A phenylalanine, set beside a proline in a loop, marks the binding site on this bacterial GAF domain-containing protein. Nearby lie a strand, a short helix and several acidic side chains.

Target sequence: MELLIKQLEELISPNEWFVTNLSNASALMMDVIDDISWVGFYVMRAGELVLGPFQGKVACTHIKVGKGACGVCVQGDQTILIEDVSTFPGYIACDAEAKSEIVVPLHDEEGKVIAVLDVDSNSLARFGDQEQELFEALGKVLEKSLWSEKVDA

Starting minibinder, 64 residues: RSSRLTADVRREGRTLRIRFRRGGGVITIRIRADEDEDEDIYPERIARLPEEFRRAVERALRRQ

Predicted starting complex, target first:
Amino acid sequence: MELLIKQLEELISPNEWFVTNLSNASALMMDVIDDISWVGFYVMRAGELVLGPFQGKVACTHIKVGKGACGVCVQGDQTILIEDVSTFPGYIACDAEAKSEIVVPLHDEEGKVIAVLDVDSNSLARFGDQEQELFEALGKVLEKSLWSEKVDA
Amino acid sequence: RSSRLTADVRREGRTLRIRFRRGGGVITIRIRADEDEDEDIYPERIARLPEEFRRAVERALRRQ
């Protein structure tokens, strides 16, 4: 997966609007990574996550901190892996076909969580240790696109 | 459905794997310490989890 990280580094530009960078990053990840159905970002705005650039089906637009995989990821500052979203009681999936999910926190330069990278698959348990390493590495490249954004979090 | 959230905590080298269950669903959190970090980060990161998750981890740790 070193190749994908390098491709992403070459694709994004620090002088480009984060929407442009993250839109292209989502498209690249969807094209290159097998067996995923949704990949995209939620960005912290006014204390909650708001839908950013993505590839895939229509998604939730706003997510409360502490709620759902993305909200737990932000509050805990931890990558979240869900082996089976469809059987978890009380889970309301934005995509009924998604079966597994990984969510990775993205940080500002001071280490504060300012966004998440969210990836779904229609396969059970699609994401494990190797995927966590990969997506966390991709997240480190991608979070730079948000550092020039003046976000009123 | 108000099933109680349960956790299973397992140490795998520099990774603390926490599996949360409610009914048939499973959520895994893997807290990984980098080479320049020590185990002090595990309690800090657990403390930041939403209350329901944190309490489930605390209950699991008391059983050890």

None of these binders has been made or assayed, and every structure and outcome is a computed prediction.

At the outset, the binder's third strand pairs with the target: Val26 and Thr28 form backbone hydrogen bonds to target Glu83 and Leu81, while Ile27 rests on target Ile82 and Phe88. Each step alters the current lead, the best design so far. Residues belong to the binder unless marked as the target's.

## Step 1: Positions 22, 26 and 61

Arg22→Phe + Val26→Thr + Leu61→Arg gives a predicted loss. In the lead, Arg22 lies against target Pro89 and Val26 against target Glu83, while Leu61 is outside the interface. The variant cannot be placed reliably on the target, so the cause stays open.

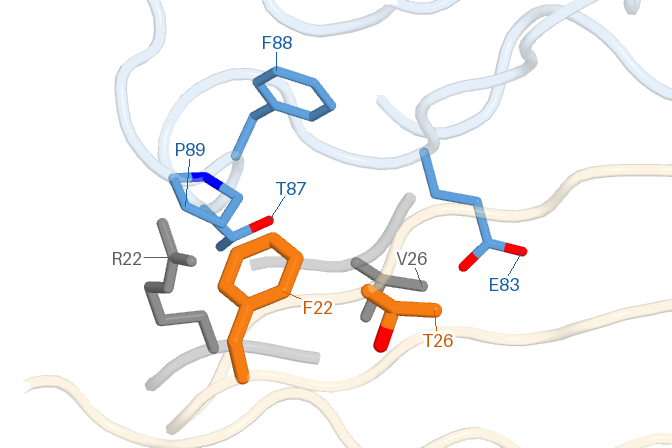
Val26→Thr and Arg22→Phe near target Glu83, Phe88 and Pro89, with old side chains gray, new ones orange and target residues blue. These views use one predicted model apiece and draw its polar contacts as dashes; only those that persist from model to model count as bonds in the text.

## Step 2: Third strand and a loop

A large predicted loss follows Gly25→Ile + Val26→Lys + Arg30→Leu + Pro50→Gln. Leucine cannot keep Arg30's salt bridge to target Asp129, and glutamine replaces a ring seated on target Gly66, Val72 and Gln75. Either could matter, as could the larger side chains on the pairing strand, but no dependable complex emerges.

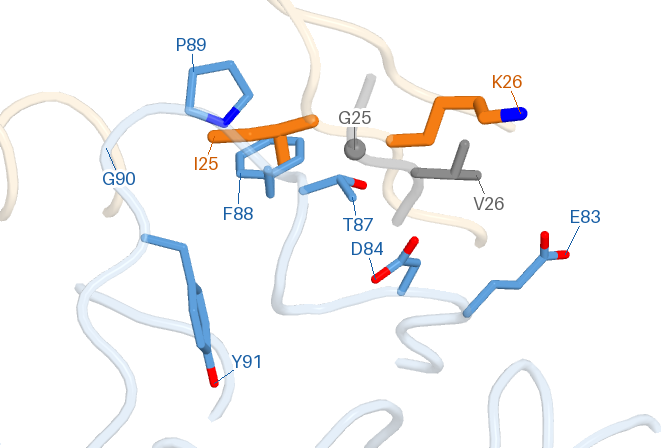
Val26→Lys and Gly25→Ile, overlaid on the earlier pose, near target Glu83, Asp84 and Thr87.

## Step 3: A charge reversal

Arg21→Asp leaves predicted binding about unchanged, and the starting design remains the lead. Neither side chain at this second-strand position holds a contact with the target, which probably explains the indifference to charge.

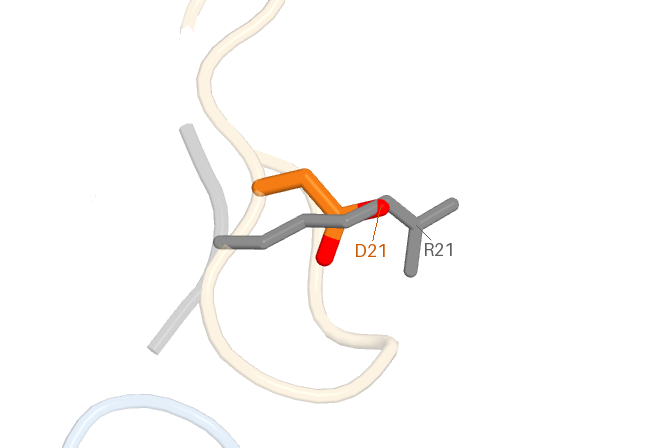
Arg21→Asp, with no target residue near enough to show.

## Step 4: Leucine to phenylalanine

Leu49→Phe brings a predicted gain and is carried forward. From its loop, leucine only grazes target Gln75 and Gly76, whereas phenylalanine settles against target Val72, Gly76 and Gln78. Glycine has no side chain, so it plausibly leaves a shallow surface that a broad ring covers well. Arg48 also gains a hydrogen bond to the backbone of target Gln75, and Phe53 reaches target Pro89.

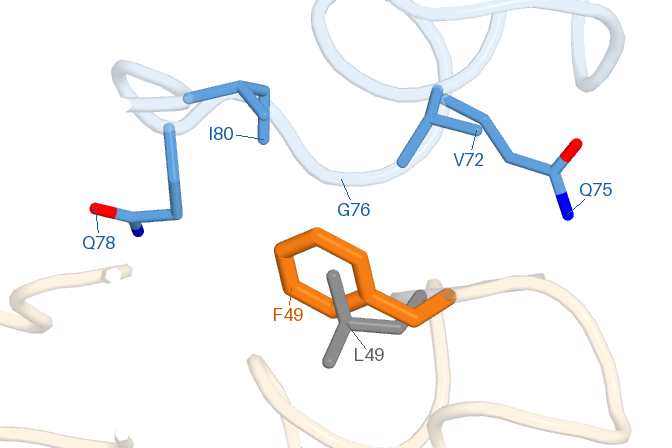
Leu49→Phe beside target Val72, Gln75, Gly76 and Gln78.

## Step 5: Positions 22, 23 and 33

Arg22→Phe + Gly23→Asn + Ala33→Lys yields a predicted gain and becomes the current lead. Phe22 keeps arginine's contact with target Pro89 and adds target Phe88, both natural partners for an aromatic ring. Asn23 newly meets target Thr87, Lys33 stays off the interface, and Leu5 and Glu52 ease away from target Pro89. No single substitution can take the credit, and Phe22 also appears in the loss of step 1.

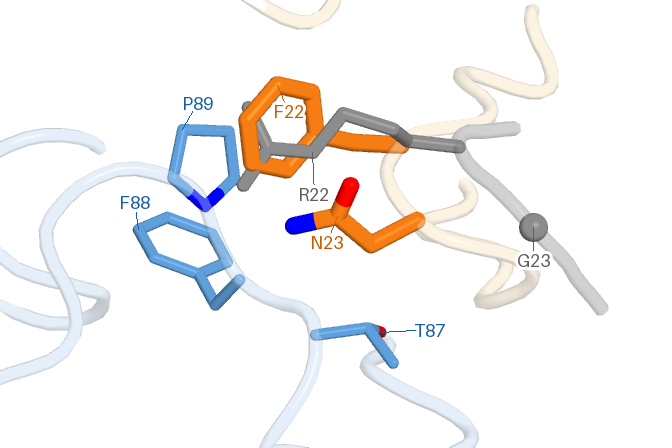
Arg22→Phe and Gly23→Asn beside target Thr87, Phe88 and Pro89.

## Step 6: Two reversions and an alanine

Phe22→Arg + Gly25→Ala + Phe49→Leu produces a large predicted loss. It removes the rings lying on the target's Phe88 loop and Val72 helix, and adds a methyl group near target Thr87. Reduced nonpolar packing is a reasonable explanation, though the variant's placement is uncertain.

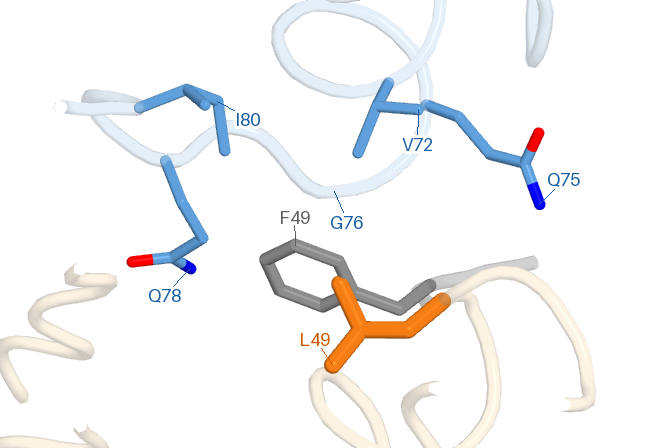
Phe49→Leu near target Val72, Gln75, Gly76 and Gln78.

## Step 7: Two leucines

For Ile31→Leu + Phe49→Leu, the result is a large predicted loss. Leu31 preserves the contact with target Gln78, but Leu49 merely skims the surface that the ring covered. Arg48's hydrogen bond to the backbone of target Gln75 goes, as do contacts from Asn23 to target Thr87 and Pro50 to target Gly66. Read with step 4, this points to position 49 without clearing Leu31.

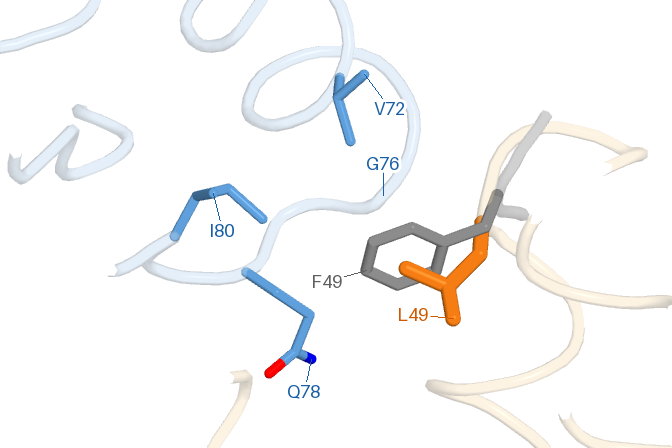
Phe49→Leu with target Val72, Gly76, Gln78 and Ile80.

## Step 8: Loop, strand and helix

Asn23→Phe + Val26→Lys + Ile27→Val + Arg45→Val incurs a large predicted loss. The lead uses Asn23 against target Thr87, Val26 against target Glu83, and Ile27 against target Ile82 and Phe88. The shorter Val27 may underfill that nonpolar patch, but there is no trustworthy bound arrangement to check.

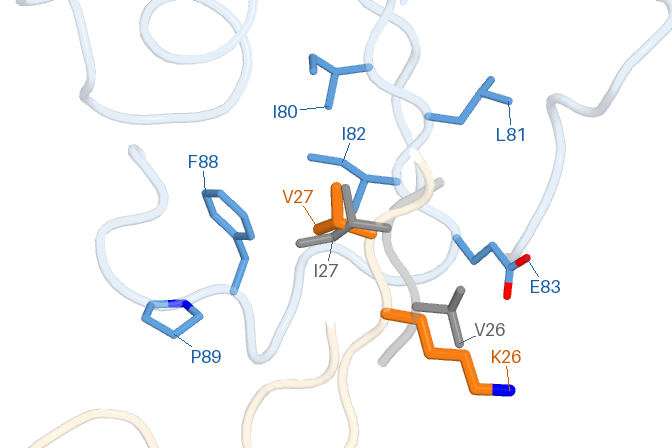
Ile27→Val and Val26→Lys near target Ile82, Glu83 and Phe88.

## Step 9: Glutamate to aspartate

Glu52→Asp alone causes a large predicted loss. Glutamate, in the second helix, just brushes target Pro89, and the shorter aspartate has no lasting contact. Elsewhere, Phe49 lifts from target Val72 and Gln78, and Thr28 loses its packing against target Leu81. Aspartate suits helices less well and may shift the neighbouring loop.

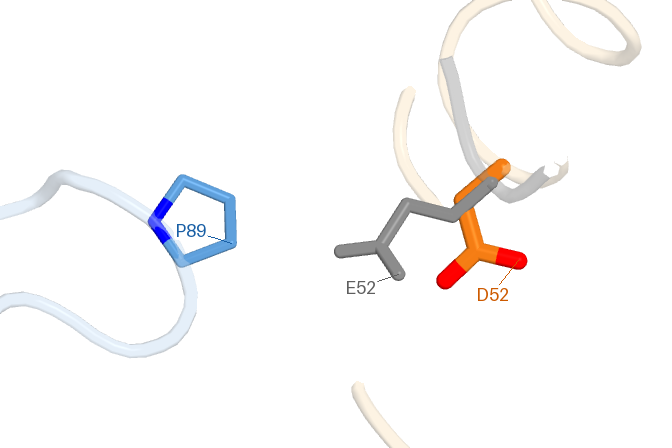
Glu52→Asp beside target Pro89.

## Step 10: Positions 32 and 57

Arg32→Pro + Val57→Ile delivers a predicted gain, and both substitutions are kept. Arg32 gives up a salt bridge to target Glu136, leaving proline in glancing contact with target Gln78. Position 57 engages the target in neither form. These contacts do not explain the gain.

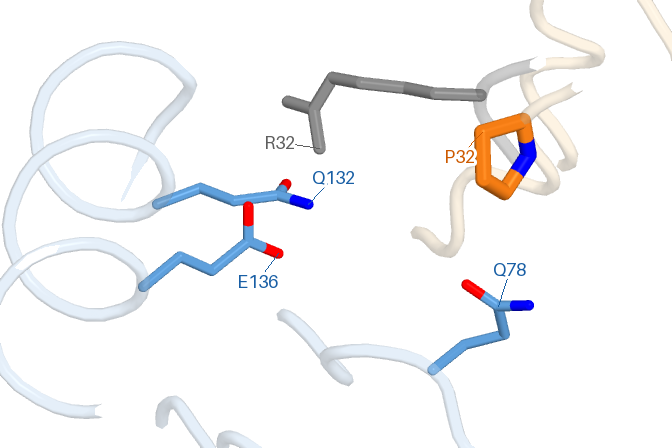
Arg32→Pro near target Gln78, Gln132 and Glu136.

## Step 11: Two loop residues

A predicted loss accompanies Ser3→Ala + Asp34→Glu. Neither position makes a persistent target contact before or after, and Ile29 even gains one with target Gln78. The interface offers no clear reason.

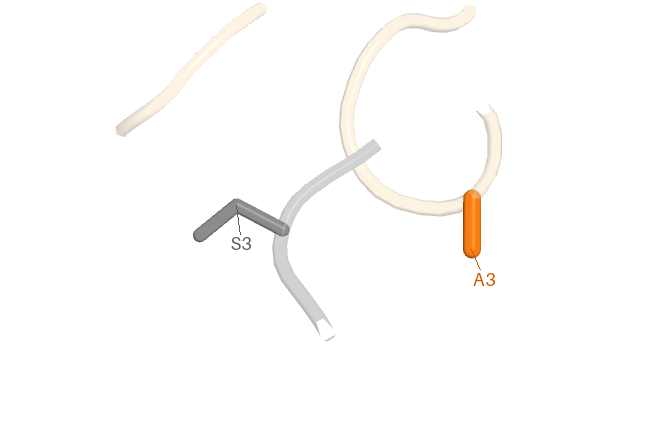
Ser3→Ala, with the old binder overlaid on the new pose and no target residue within drawing range.

## Step 12: Two adjacent pairs

Phe22→Leu + Asn23→Gly + Glu44→Arg + Arg45→Ala leads to a large predicted loss. Leu22 holds target Pro89 but not target Phe88, and Gly23 lets go of target Thr87. Positions 44 and 45 have little or no target contact in either form. Added packing, from Leu5 and Glu52 on target Pro89 and Ile29 on target Gln78, does not compensate.

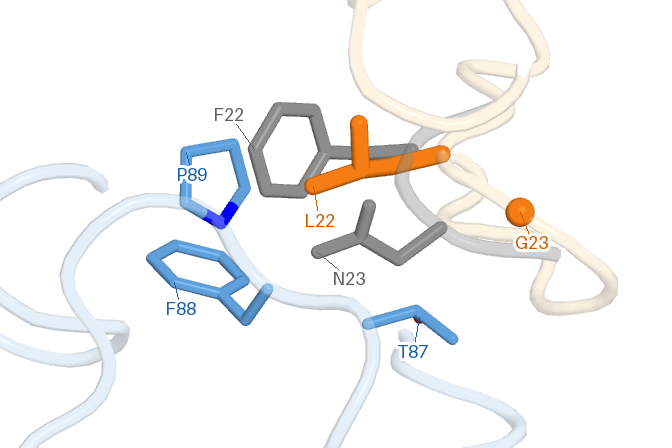
Phe22→Leu and Asn23→Gly beside target Thr87, Phe88 and Pro89.

## Step 13: Position 45 alone

Arg45→Ala registers a large predicted loss. This first-helix arginine only lightly meets target Gln78, yet with alanine both that touch and Arg48's hydrogen bond to the backbone of target Gln75 disappear. Arg45 may support the local geometry or supply useful charge near an acidic surface. Its removal could also contribute in steps 8 and 12.

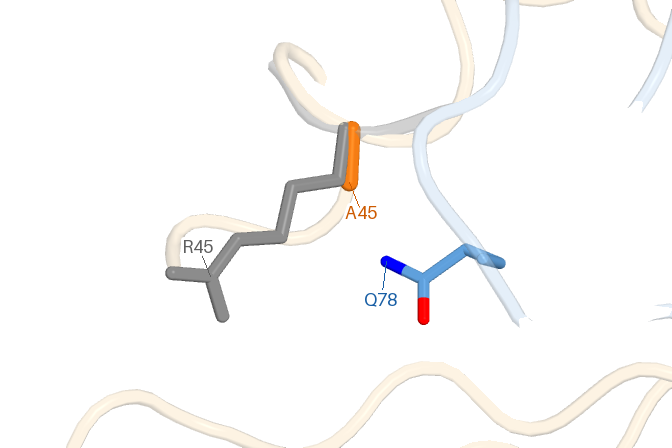
Arg45→Ala near target Gln78.

## Step 14: Leucine to methionine

Leu5→Met is predicted to be roughly neutral and is not adopted. The longer, flexible methionine turns a marginal contact with target Pro89 into packing. Meanwhile Phe22 parts from target Phe88 and Pro50 from target Gly66, so the effects may cancel.

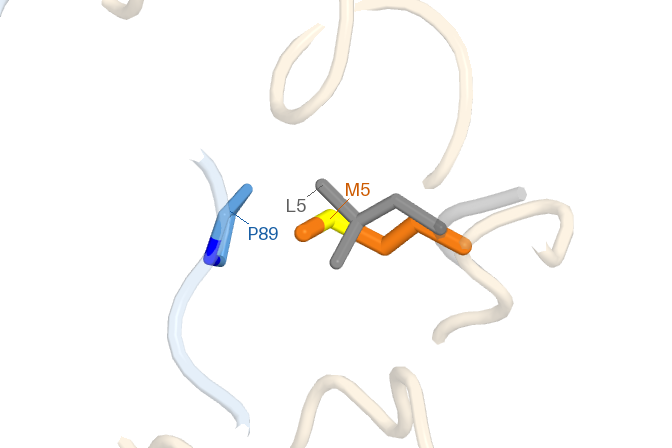
Leu5→Met beside target Pro89.

## Step 15: Three rings and an arginine

With Phe22→Ile + Arg48→Ala + Pro50→Lys + Phe53→Ile comes a large predicted loss. In the lead, the three rings together cover target Val72, Phe88 and Pro89, while Arg48 hydrogen-bonds to target Gln75 and pairs with target Asp77. The variant has no well-defined binding mode, plausibly because nonpolar and polar anchors change at once.

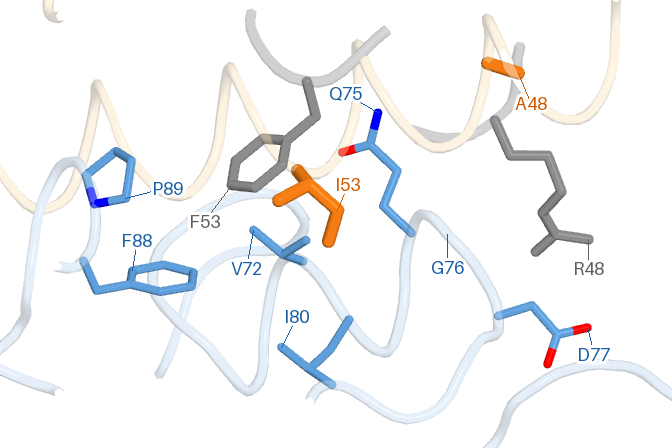
Arg48→Ala and Phe53→Ile, overlaid on the earlier pose, near target Val72, Gln75, Asp77, Phe88 and Pro89.

## Step 16: Positions 5, 28, 51 and 62

Leu5→Met + Thr28→Lys + Glu51→Ala + Arg62→Ala earns a predicted gain and takes over as the current lead. Lys28 keeps the backbone hydrogen bond to target Leu81 but trades threonine's packing there for a salt bridge to target Glu83. Met5 lies on target Pro89, Arg17 now pairs with target Asp129, and Arg30 meets target Gln132. Positions 51 and 62 remain outside the interface. Better charge pairing may contribute, though Lys28 is not tried alone.

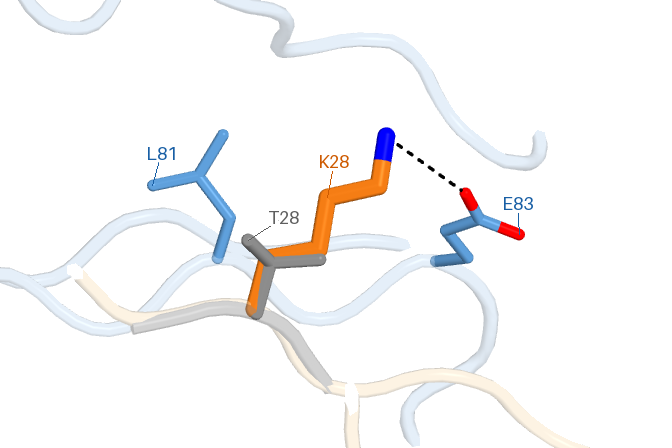
Thr28→Lys beside target Leu81 and Glu83.

## Step 17: Positions 22 and 28

Phe22→Arg + Lys28→Thr results in a predicted loss. Arg22 still reaches target Pro89, but Asn23 leaves target Thr87. Thr28 returns to packing against target Leu81, and Arg19 takes up the bridge to target Glu83. The new contacts of Arg17 and Arg30 lapse. Either reversion could be responsible.

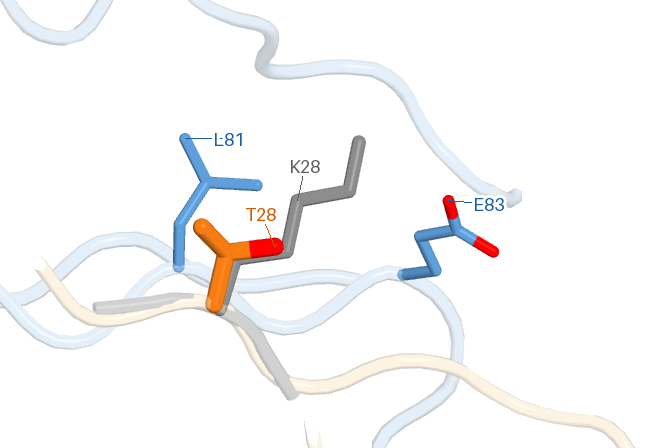
Lys28→Thr beside target Leu81 and Glu83.

## Step 18: A lysine and a tyrosine

Arg17→Lys + Phe53→Tyr shows a large predicted loss. Lys17 maintains the salt bridge to target Asp129, although Arg30 loses its own. Tyr53 retains target Val72 but gives up target Phe88 and Pro89. A hydroxyl may be unwelcome among these nonpolar groups, but the two substitutions cannot be separated.

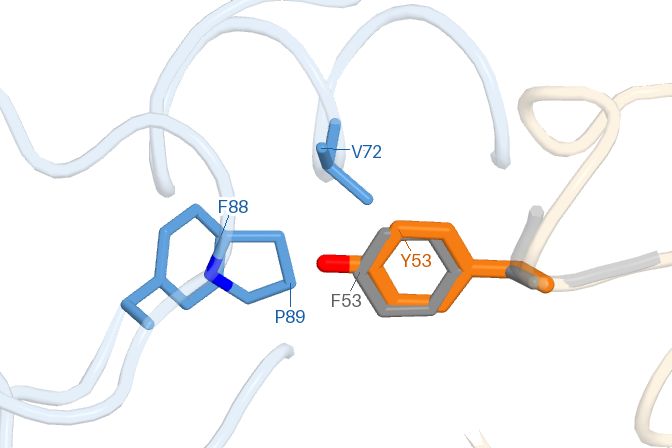
Phe53→Tyr near target Val72, Phe88 and Pro89.

## The resulting design

The best design is that of step 16, which also carries the substitutions of steps 4, 5 and 10. It represents a large predicted gain over the start, and its interface is modelled with confidence.

Final sequence: RSSRMTADVRREGRTLRIRFRFNGGVIKIRIPKDEDEDEDIYPERIARFPAEFRRAIERALARQ

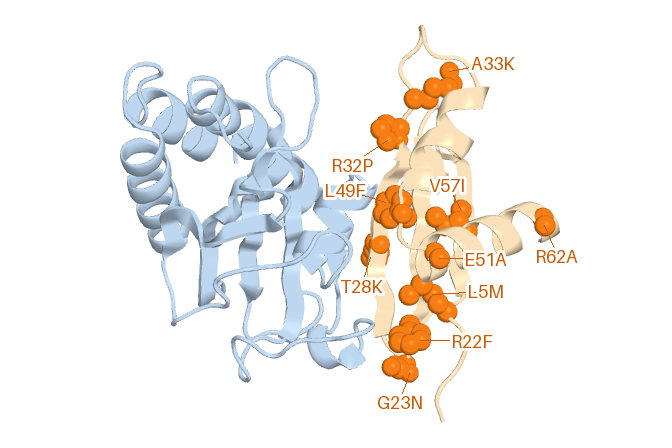
The final complex, with the target pale blue, the binder pale orange and side chains that differ from the start as orange spheres.

## What this target wants

The predictions favor a strand whose backbone pairs with target Leu81 and Glu83, with branched nonpolar Ile27 and Ile29 covering target Ile82, Phe88 and Ile80. Around it they favor aromatic rings. Phe49, on target Val72, Gly76 and Gln78, has the most direct support. Phe53, spanning target Val72, Phe88 and Pro89, and Phe22 with Asn23, on target Pro89 and Thr87, are supported only by combined substitutions.

The favored design answers the target's acids with long, basic side chains: Arg48 for target Asp77, Lys28 for target Glu83, and Arg17 and Arg30 for target Asp129.

The predictions argue against leucine at 49, alanine at 45 and aspartate at 52, and less cleanly against replacing Phe22, Val26, Pro50 or Phe53. They favor keeping Arg45 and Glu52, whose modest contacts understate the predicted cost of changing them.